Client: The target is the carboxypeptidase regulatory-like domain-containing protein from Deinococcus, and the binder is an 80-residue minibinder.

Target sequence: MKLKLSRITLIFATLASASLTACGAPPPVSPPTQNQNPKPSPEPNPNPGTARPFHMMGVVKNSQGKPLANVQVGADNTVIDGSEVWTVTDGQGHYDLDFSNFPILNSWTATANFPVNYHGQPYTFYPEVDTTAPFLGQDGAVRNFTLKLTGPSSGGGYHGALLYANYGLSEAGEMPEFNDVEYQLMPDGPLIDGTTGDSFTLKWAQLPFEVPQGRYTITARSLSGKGPLWLKTRGGSYGPSATLNMEYTAGTGMTLSVDIVHPHQ

Starting binder sequence: MSKQKRIAKFLRKLYKAAQKEYKNKKTKEAEKKLEKLIEKFQDDNDDLDDDEKIKKVRLYKGVLILEYEGGGRSPWELLQ

Structures and outcomes alike are computed, not measured: each verdict on binding reflects how a structure prediction model rates that variant's interface.

The first trial concerns Leu11, on the binder's first helix, which makes only slight contact with the target's Leu169 and Met175. I would appreciate it if you could let me know whether the leucine 11 to tyrosine substitution tends to improve or spoil binding to the target.

Consultant: It is predicted to spoil it, so the starting design remains the current lead. Tyr11 has no reliably predicted position against the target. Tyrosine is bulkier and more polar than leucine, which may suit this spot poorly.

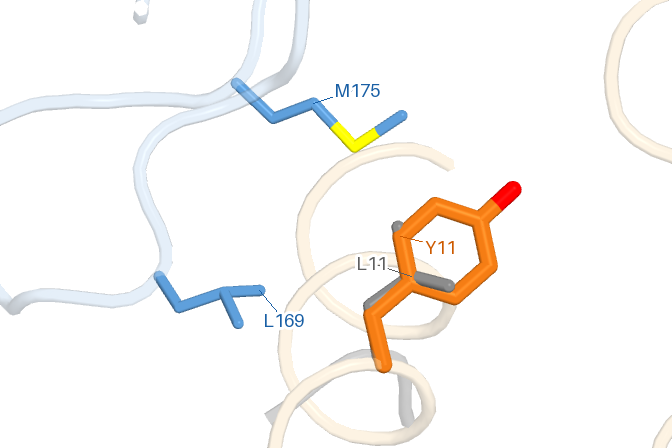
Leucine 11 to tyrosine, with the old side chain in gray, the new one in orange and the target's Leu169 and Met175 in blue. Each close-up shows one of several predicted models, with close polar atoms joined by dashes; only those that persist from model to model count as bonds in the text.

Client: Ile7 sits on the same helix and rests against the target's Met175. Assume isoleucine 7 to valine were introduced. Is binding to the target predicted to drop?

Consultant: No, it is predicted to stay about level, and the substitution is not carried forward. Val7 still rests against Met175. Valine is slightly smaller but equally greasy, which probably explains the small effect. Elsewhere, the binder's Asp51 gains hydrogen bonds to the backbone of the target's Phe178 and Asn179, while Ser74 and Pro75 each lose one.

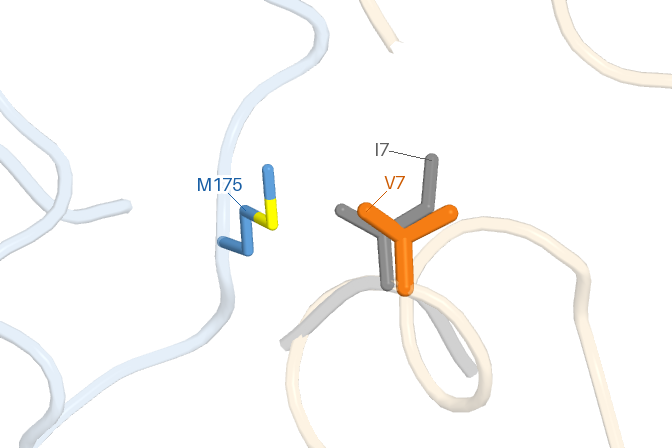
Isoleucine 7 to valine, beside the target's Met175.

Client: Arg12, also on the first helix, lies against the target's Leu169 and forms a salt bridge with its Glu171. Would arginine 12 to phenylalanine disrupt binding to the target?

Consultant: Yes, binding is predicted to be badly disrupted, and Arg12 stays. The model cannot place Phe12 with confidence. Phenylalanine carries no charge, so it cannot replace the salt bridge to Glu171, and that is a likely part of the loss.

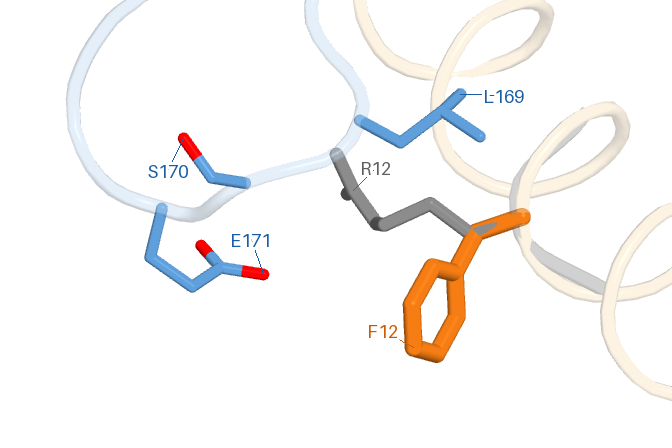
Arginine 12 to phenylalanine, laid onto the earlier design's pose, near the target's Leu169, Ser170 and Glu171.

Client: Trp76, on the binder's third strand, packs against the target's Asn166 and Leu169. I would appreciate it if you could let me know whether the tryptophan 76 to tyrosine substitution tends to improve or spoil binding to the target.

Consultant: It is predicted to improve it, and the variant with Tyr76 becomes the current lead. Tyr76 keeps both contacts, and its side chain adds a hydrogen bond to the backbone of the target's Tyr167. A smaller aromatic ring with a polar hydroxyl probably suits this mixed surface better. The gain comes even though the neighboring Arg73, Ser74 and Pro75 each give up a contact; Glu77 picks one up with the target's Thr249.

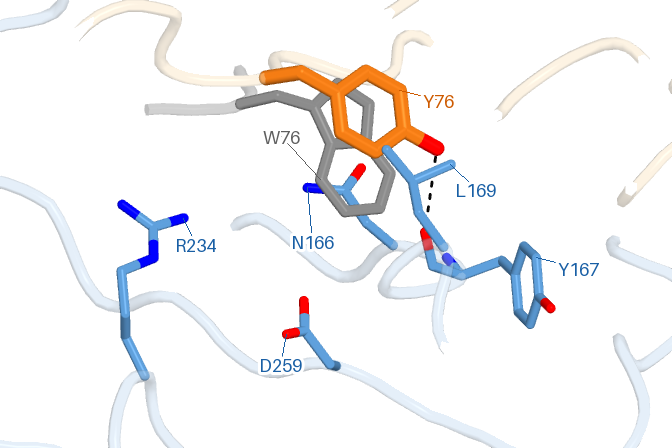
Tryptophan 76 to tyrosine, with the target's Asn166, Tyr167, Leu169, Arg234 and Asp259.

Client: In this lead, Arg12 also hydrogen-bonds to the target's Tyr167, besides touching Leu169 and pairing with Glu171. Gln80, in a loop at the binder's far end, lies against the target's Arg234. Assume arginine 12 to lysine and glutamine 80 to glutamate were introduced together. Is binding to the target predicted to drop?

Consultant: Yes, it is predicted to drop, and neither substitution is kept. Lys12 keeps the salt bridge to Glu171 and the contact with Leu169 but loses the hydrogen bond to Tyr167. Glu80 has no steady contact, despite the opposite charge of Arg234 nearby. The binder also shifts on the target. The lost hydrogen bond may contribute, but the pair cannot be separated.

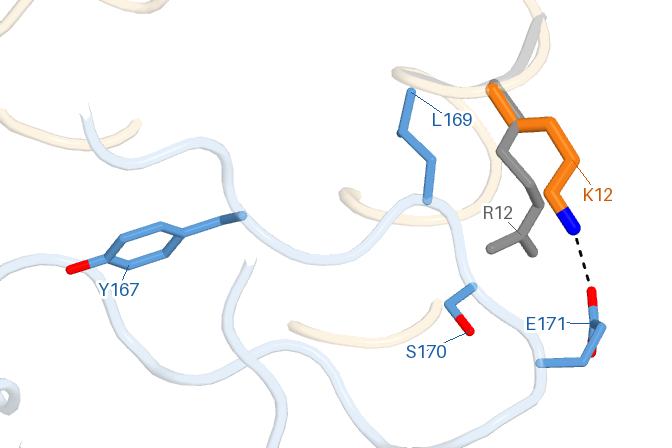
Arginine 12 to lysine, with the target's Tyr167, Leu169, Ser170 and Glu171.

Client: Back to Leu11, which in the current lead packs against the target's Met175. Would leucine 11 to glycine disrupt binding to the target?

Consultant: Yes, binding is predicted to be strongly disrupted, and Leu11 stays. Gly11 has no dependable position in the model. Glycine has no side chain to offer Met175 and tends to loosen a helix, so either effect could be at work.

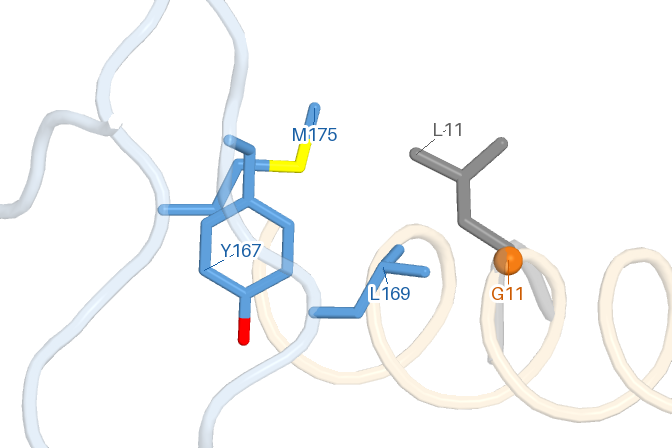
Leucine 11 to glycine, laid onto the earlier design's pose, near the target's Tyr167, Leu169 and Met175.

Client: Gln4, near the start of the first helix, packs against the target's Glu177, and its side chain hydrogen-bonds to the backbone of Pro176. Arg12 has the contacts already described. I would appreciate it if you could let me know whether the glutamine 4 to valine and arginine 12 to isoleucine substitutions, made together, tend to improve or spoil binding to the target.

Consultant: They are predicted to spoil it, and the current lead is unchanged. Val4 touches Met175 and Glu177 but loses the hydrogen bond. Ile12 keeps only Leu169, giving up both Tyr167 and Glu171. Two greasy side chains replace two polar ones that had polar partners, which probably costs more than it gains, though the share of each is unknown.

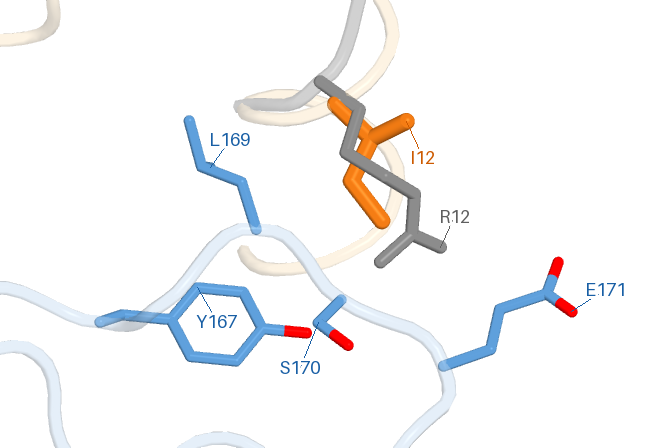
Arginine 12 to isoleucine, with the target's Tyr167, Leu169, Ser170 and Glu171.

Client: Gly72, on the third strand, makes slight contact with the target's Trp204, Ala205 and Leu207. Glu77, on the same strand, forms a salt bridge with the target's Arg234 and a hydrogen bond with its Thr249. Assume glycine 72 to leucine and glutamate 77 to glutamine were introduced together. Is binding to the target predicted to drop?

Consultant: Yes, it is predicted to drop, and both positions revert. Leu72 does gain packing against Trp204 and Leu207. Gln77, however, keeps only Arg234, without the salt bridge or any contact with Thr249, and the binder's Tyr68 comes away from Trp204. The thinner contacts at position 77 may matter, but Leu72 could equally be to blame.

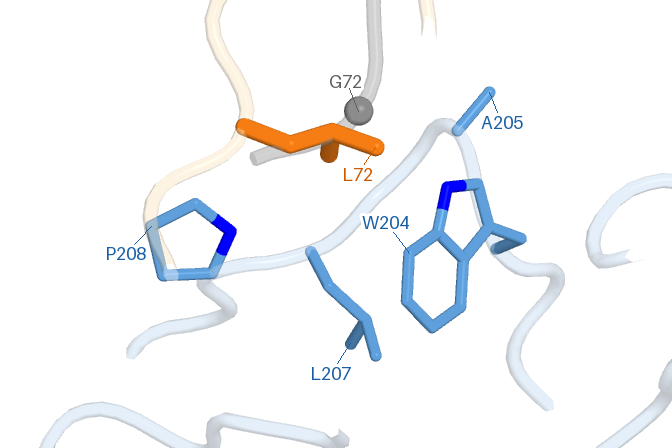
Glycine 72 to leucine, with the target's Trp204, Ala205, Leu207 and Pro208.

Client: Pro75, on the third strand, packs against the target's Tyr164, while its backbone hydrogen-bonds to Asn166. Would proline 75 to leucine disrupt binding to the target?

Consultant: No, it is predicted to enhance binding, and the design with Leu75 becomes the current lead. Leu75 keeps both contacts and adds packing against the target's Thr252. The longer greasy side chain probably covers more of the surface. Nearby, Arg73 gains a backbone-to-backbone hydrogen bond with the target's Leu207, while Ser74 loses its hydrogen bond to Asn166.

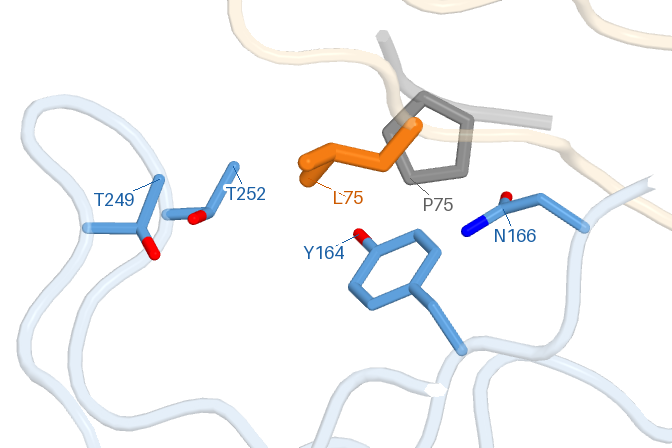
Proline 75 to leucine, with the target's Tyr164, Asn166, Thr249 and Thr252.

Client: The next trial pairs two substitutions. Leu11 packs against the target's Met175; Tyr76 touches Asn166 and Leu169 and hydrogen-bonds to the backbone of Tyr167. I would appreciate it if you could let me know whether the leucine 11 to isoleucine and tyrosine 76 to phenylalanine substitutions tend to improve or spoil binding to the target.

Consultant: Together they are predicted to spoil it severely, and neither is carried forward. Ile11 still packs against Met175. Phe76 holds on to Leu169 but loses Asn166 and the hydrogen bond. Phenylalanine is tyrosine without the hydroxyl, so that missing polar group is a plausible contributor. The binder also shifts, and Ala8 loses the target's Tyr167, so the blame stays shared.

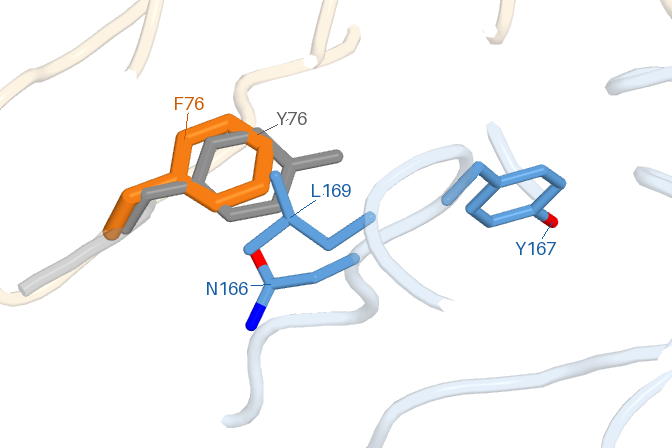
Tyrosine 76 to phenylalanine, with the target's Asn166, Tyr167 and Leu169.

Client: Ala8, on the first helix, fits against the target's Tyr167 and Met175. Assume alanine 8 to methionine were introduced. Is binding to the target predicted to drop?

Consultant: Yes, it is predicted to drop a long way, and Ala8 stays. Met8 touches Met175 but no longer Tyr167, and Arg12 loses its hydrogen bond to that same tyrosine. Methionine is much larger than alanine, so crowding is a likely cause.

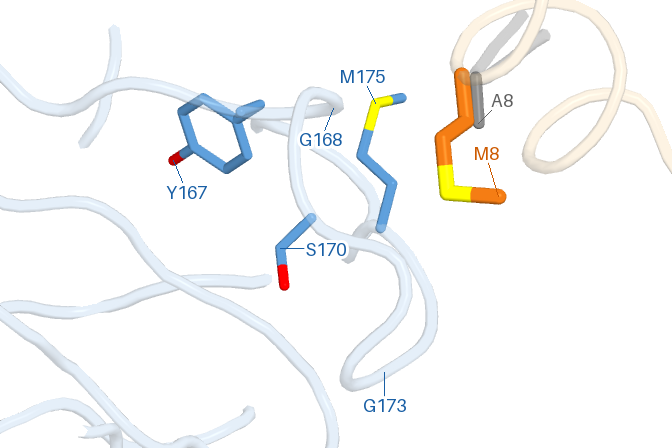
Alanine 8 to methionine, with the target's Tyr167, Gly168, Ser170, Gly173 and Met175.

Client: Two residues on the second strand change next. Ile65 just brushes the target's Thr252, and Tyr68 packs against Phe178 and Trp204. Would isoleucine 65 to leucine together with tyrosine 68 to phenylalanine disrupt binding to the target?

Consultant: No, binding is predicted to look much the same, and the current lead stands. Phe68 keeps both of its partners, and Leu65 makes only slight contact, now with Tyr164. Both replacements are close in size to the originals, which fits the small effect.

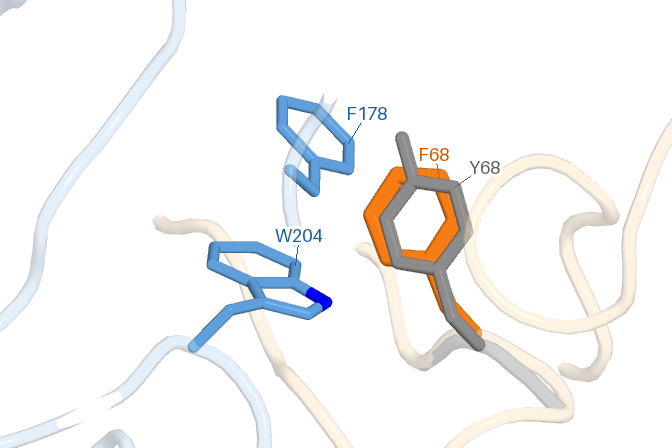
Tyrosine 68 to phenylalanine, with the target's Phe178 and Trp204.

Client: Val63, also on the second strand, makes light contact with the target's Thr249 and Ala250. I would appreciate it if you could let me know whether the valine 63 to alanine substitution tends to improve or spoil binding to the target.

Consultant: It seems to do neither: predicted binding is about level, and Val63 stays in the lead. Ala63 makes no steady contact with the target. The smaller side chain gives up little, probably because there was little to lose.

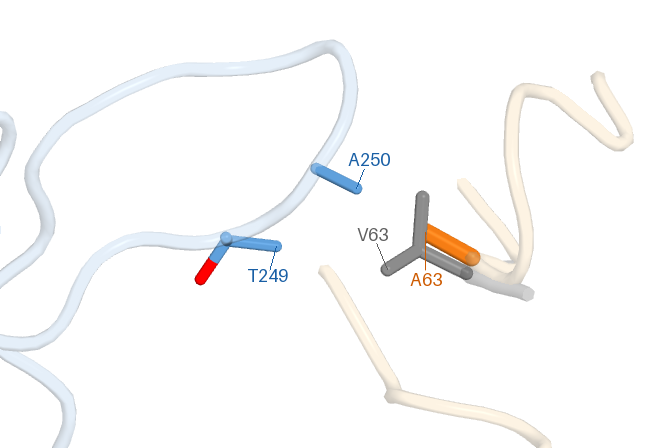
Valine 63 to alanine, near the target's Thr249 and Ala250.

Client: Arg73, on the third strand, packs against the target's Pro208 and shares a backbone-to-backbone hydrogen bond with Leu207. Glu77 forms its salt bridge with Arg234 but lies near the target's Glu247, which has the same charge. Assume arginine 73 to phenylalanine and glutamate 77 to tyrosine were introduced together. Is binding to the target predicted to drop?

Consultant: No, it is predicted to rise, and both substitutions enter the current lead. Phe73 keeps the Leu207 and Pro208 contacts and adds Ile8, Phe12 and Tyr164. Tyr77 packs against Arg234 and Thr249 and hydrogen-bonds to Thr249, without the salt bridge. Phe73 probably helps by meeting a largely greasy patch with a greasy ring, but the trial does not separate the two.

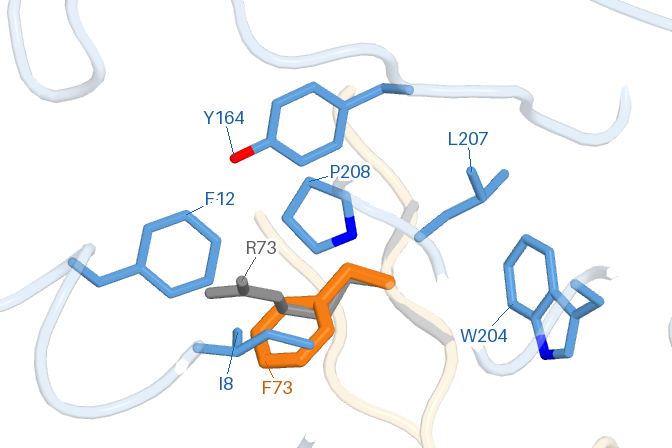
Arginine 73 to phenylalanine, with the old binder laid onto the new pose and the target's Ile8, Phe12, Tyr164, Trp204, Leu207 and Pro208.

Client: Gly71, at the start of the third strand, lightly touches the target's Ile8 and Ala205. Would glycine 71 to methionine disrupt binding to the target?

Consultant: Yes, binding is predicted to be severely disrupted, and Gly71 stays. Met71 makes no steady contact, and the whole binder settles in a different pose. Methionine adds a long side chain where there was none, so a lack of room is a reasonable guess.

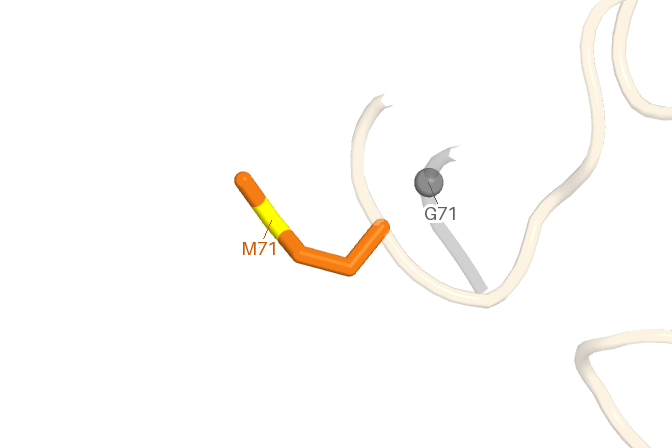
Glycine 71 to methionine, with the old binder laid onto the new pose and no target residue close enough to be drawn.

Client: Ile7 again packs against the target's Met175, while Glu67, on the second strand, has no steady contact. I would appreciate it if you could let me know whether the isoleucine 7 to proline and glutamate 67 to asparagine substitutions tend to improve or spoil binding to the target.

Consultant: Together they are predicted to spoil it badly, and neither is kept. The model places neither Pro7 nor Asn67 with confidence. Proline tends to break helices, so it is the likelier culprit, although the two were not tried apart.

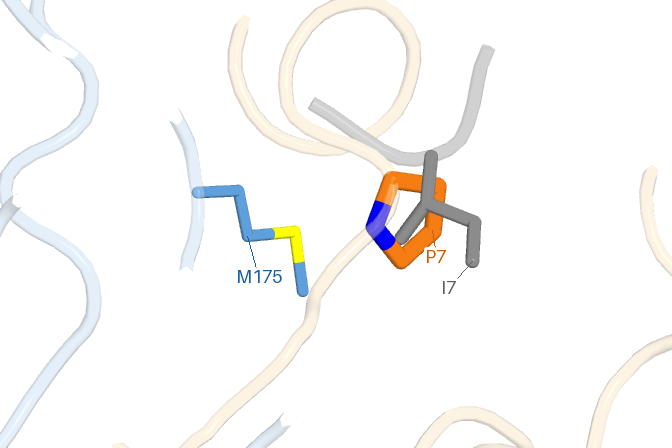
Isoleucine 7 to proline, laid onto the earlier design's pose, near the target's Met175.

Client: Which design stands at the end, and how does it compare with the start?

Consultant: The lead from the arginine 73 to phenylalanine and glutamate 77 to tyrosine trial, which also carries Leu75 and Tyr76. Its predicted binding is far better than the starting design's, and the model is confident of the interface.

Final binder sequence: MSKQKRIAKFLRKLYKAAQKEYKNKKTKEAEKKLEKLIEKFQDDNDDLDDDEKIKKVRLYKGVLILEYEGGGFSLYYLLQ

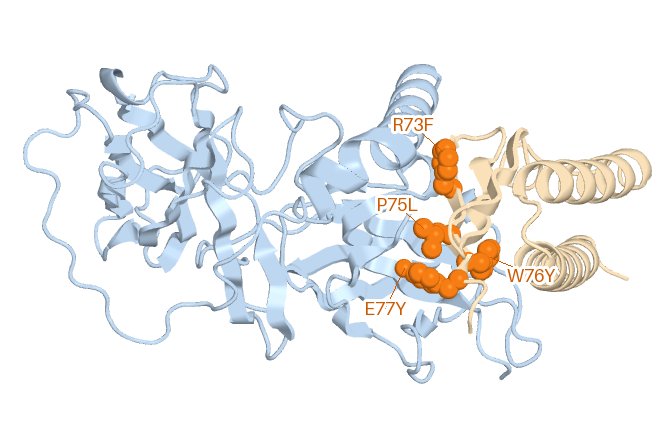
The whole final complex, with the target in pale blue, the binder in pale orange and the side chains that differ from the start as orange spheres.

Client: What, then, does this target want from a binder?

Consultant: The predictions favor two main contact surfaces. On the first helix, they favor modest greasy side chains facing the target's Met175: isoleucine or valine at position 7, alanine at 8 and leucine at 11. Methionine at 8 fares far worse, as does glycine at 11, and tyrosine at 11 also loses ground. Proline at 7 looks risky, though it was tried only in a pair. Position 12 favors arginine, which reaches Leu169, Tyr167 and Glu171 at once. Phenylalanine there fails on its own; lysine and isoleucine fall short only in company.

On the third strand, the predictions favor leucine at 75 and tyrosine at 76, each supported by a trial of its own. Phenylalanine at 73 and tyrosine at 77 are favored as a pair, against the target's Ile8, Phe12 and Tyr164 on one side and Arg234 and Thr249 on the other. Glycine is best left at 71; leucine at 72 is doubtful, since it was tested only alongside glutamine 77.

The second strand looks more forgiving: trimming Val63, or changing Ile65 and Tyr68 to close relatives, barely moves the prediction. What to avoid, then, is bulk where the helix sits close, loss of the charge at position 12, and anything likely to disturb the helix itself.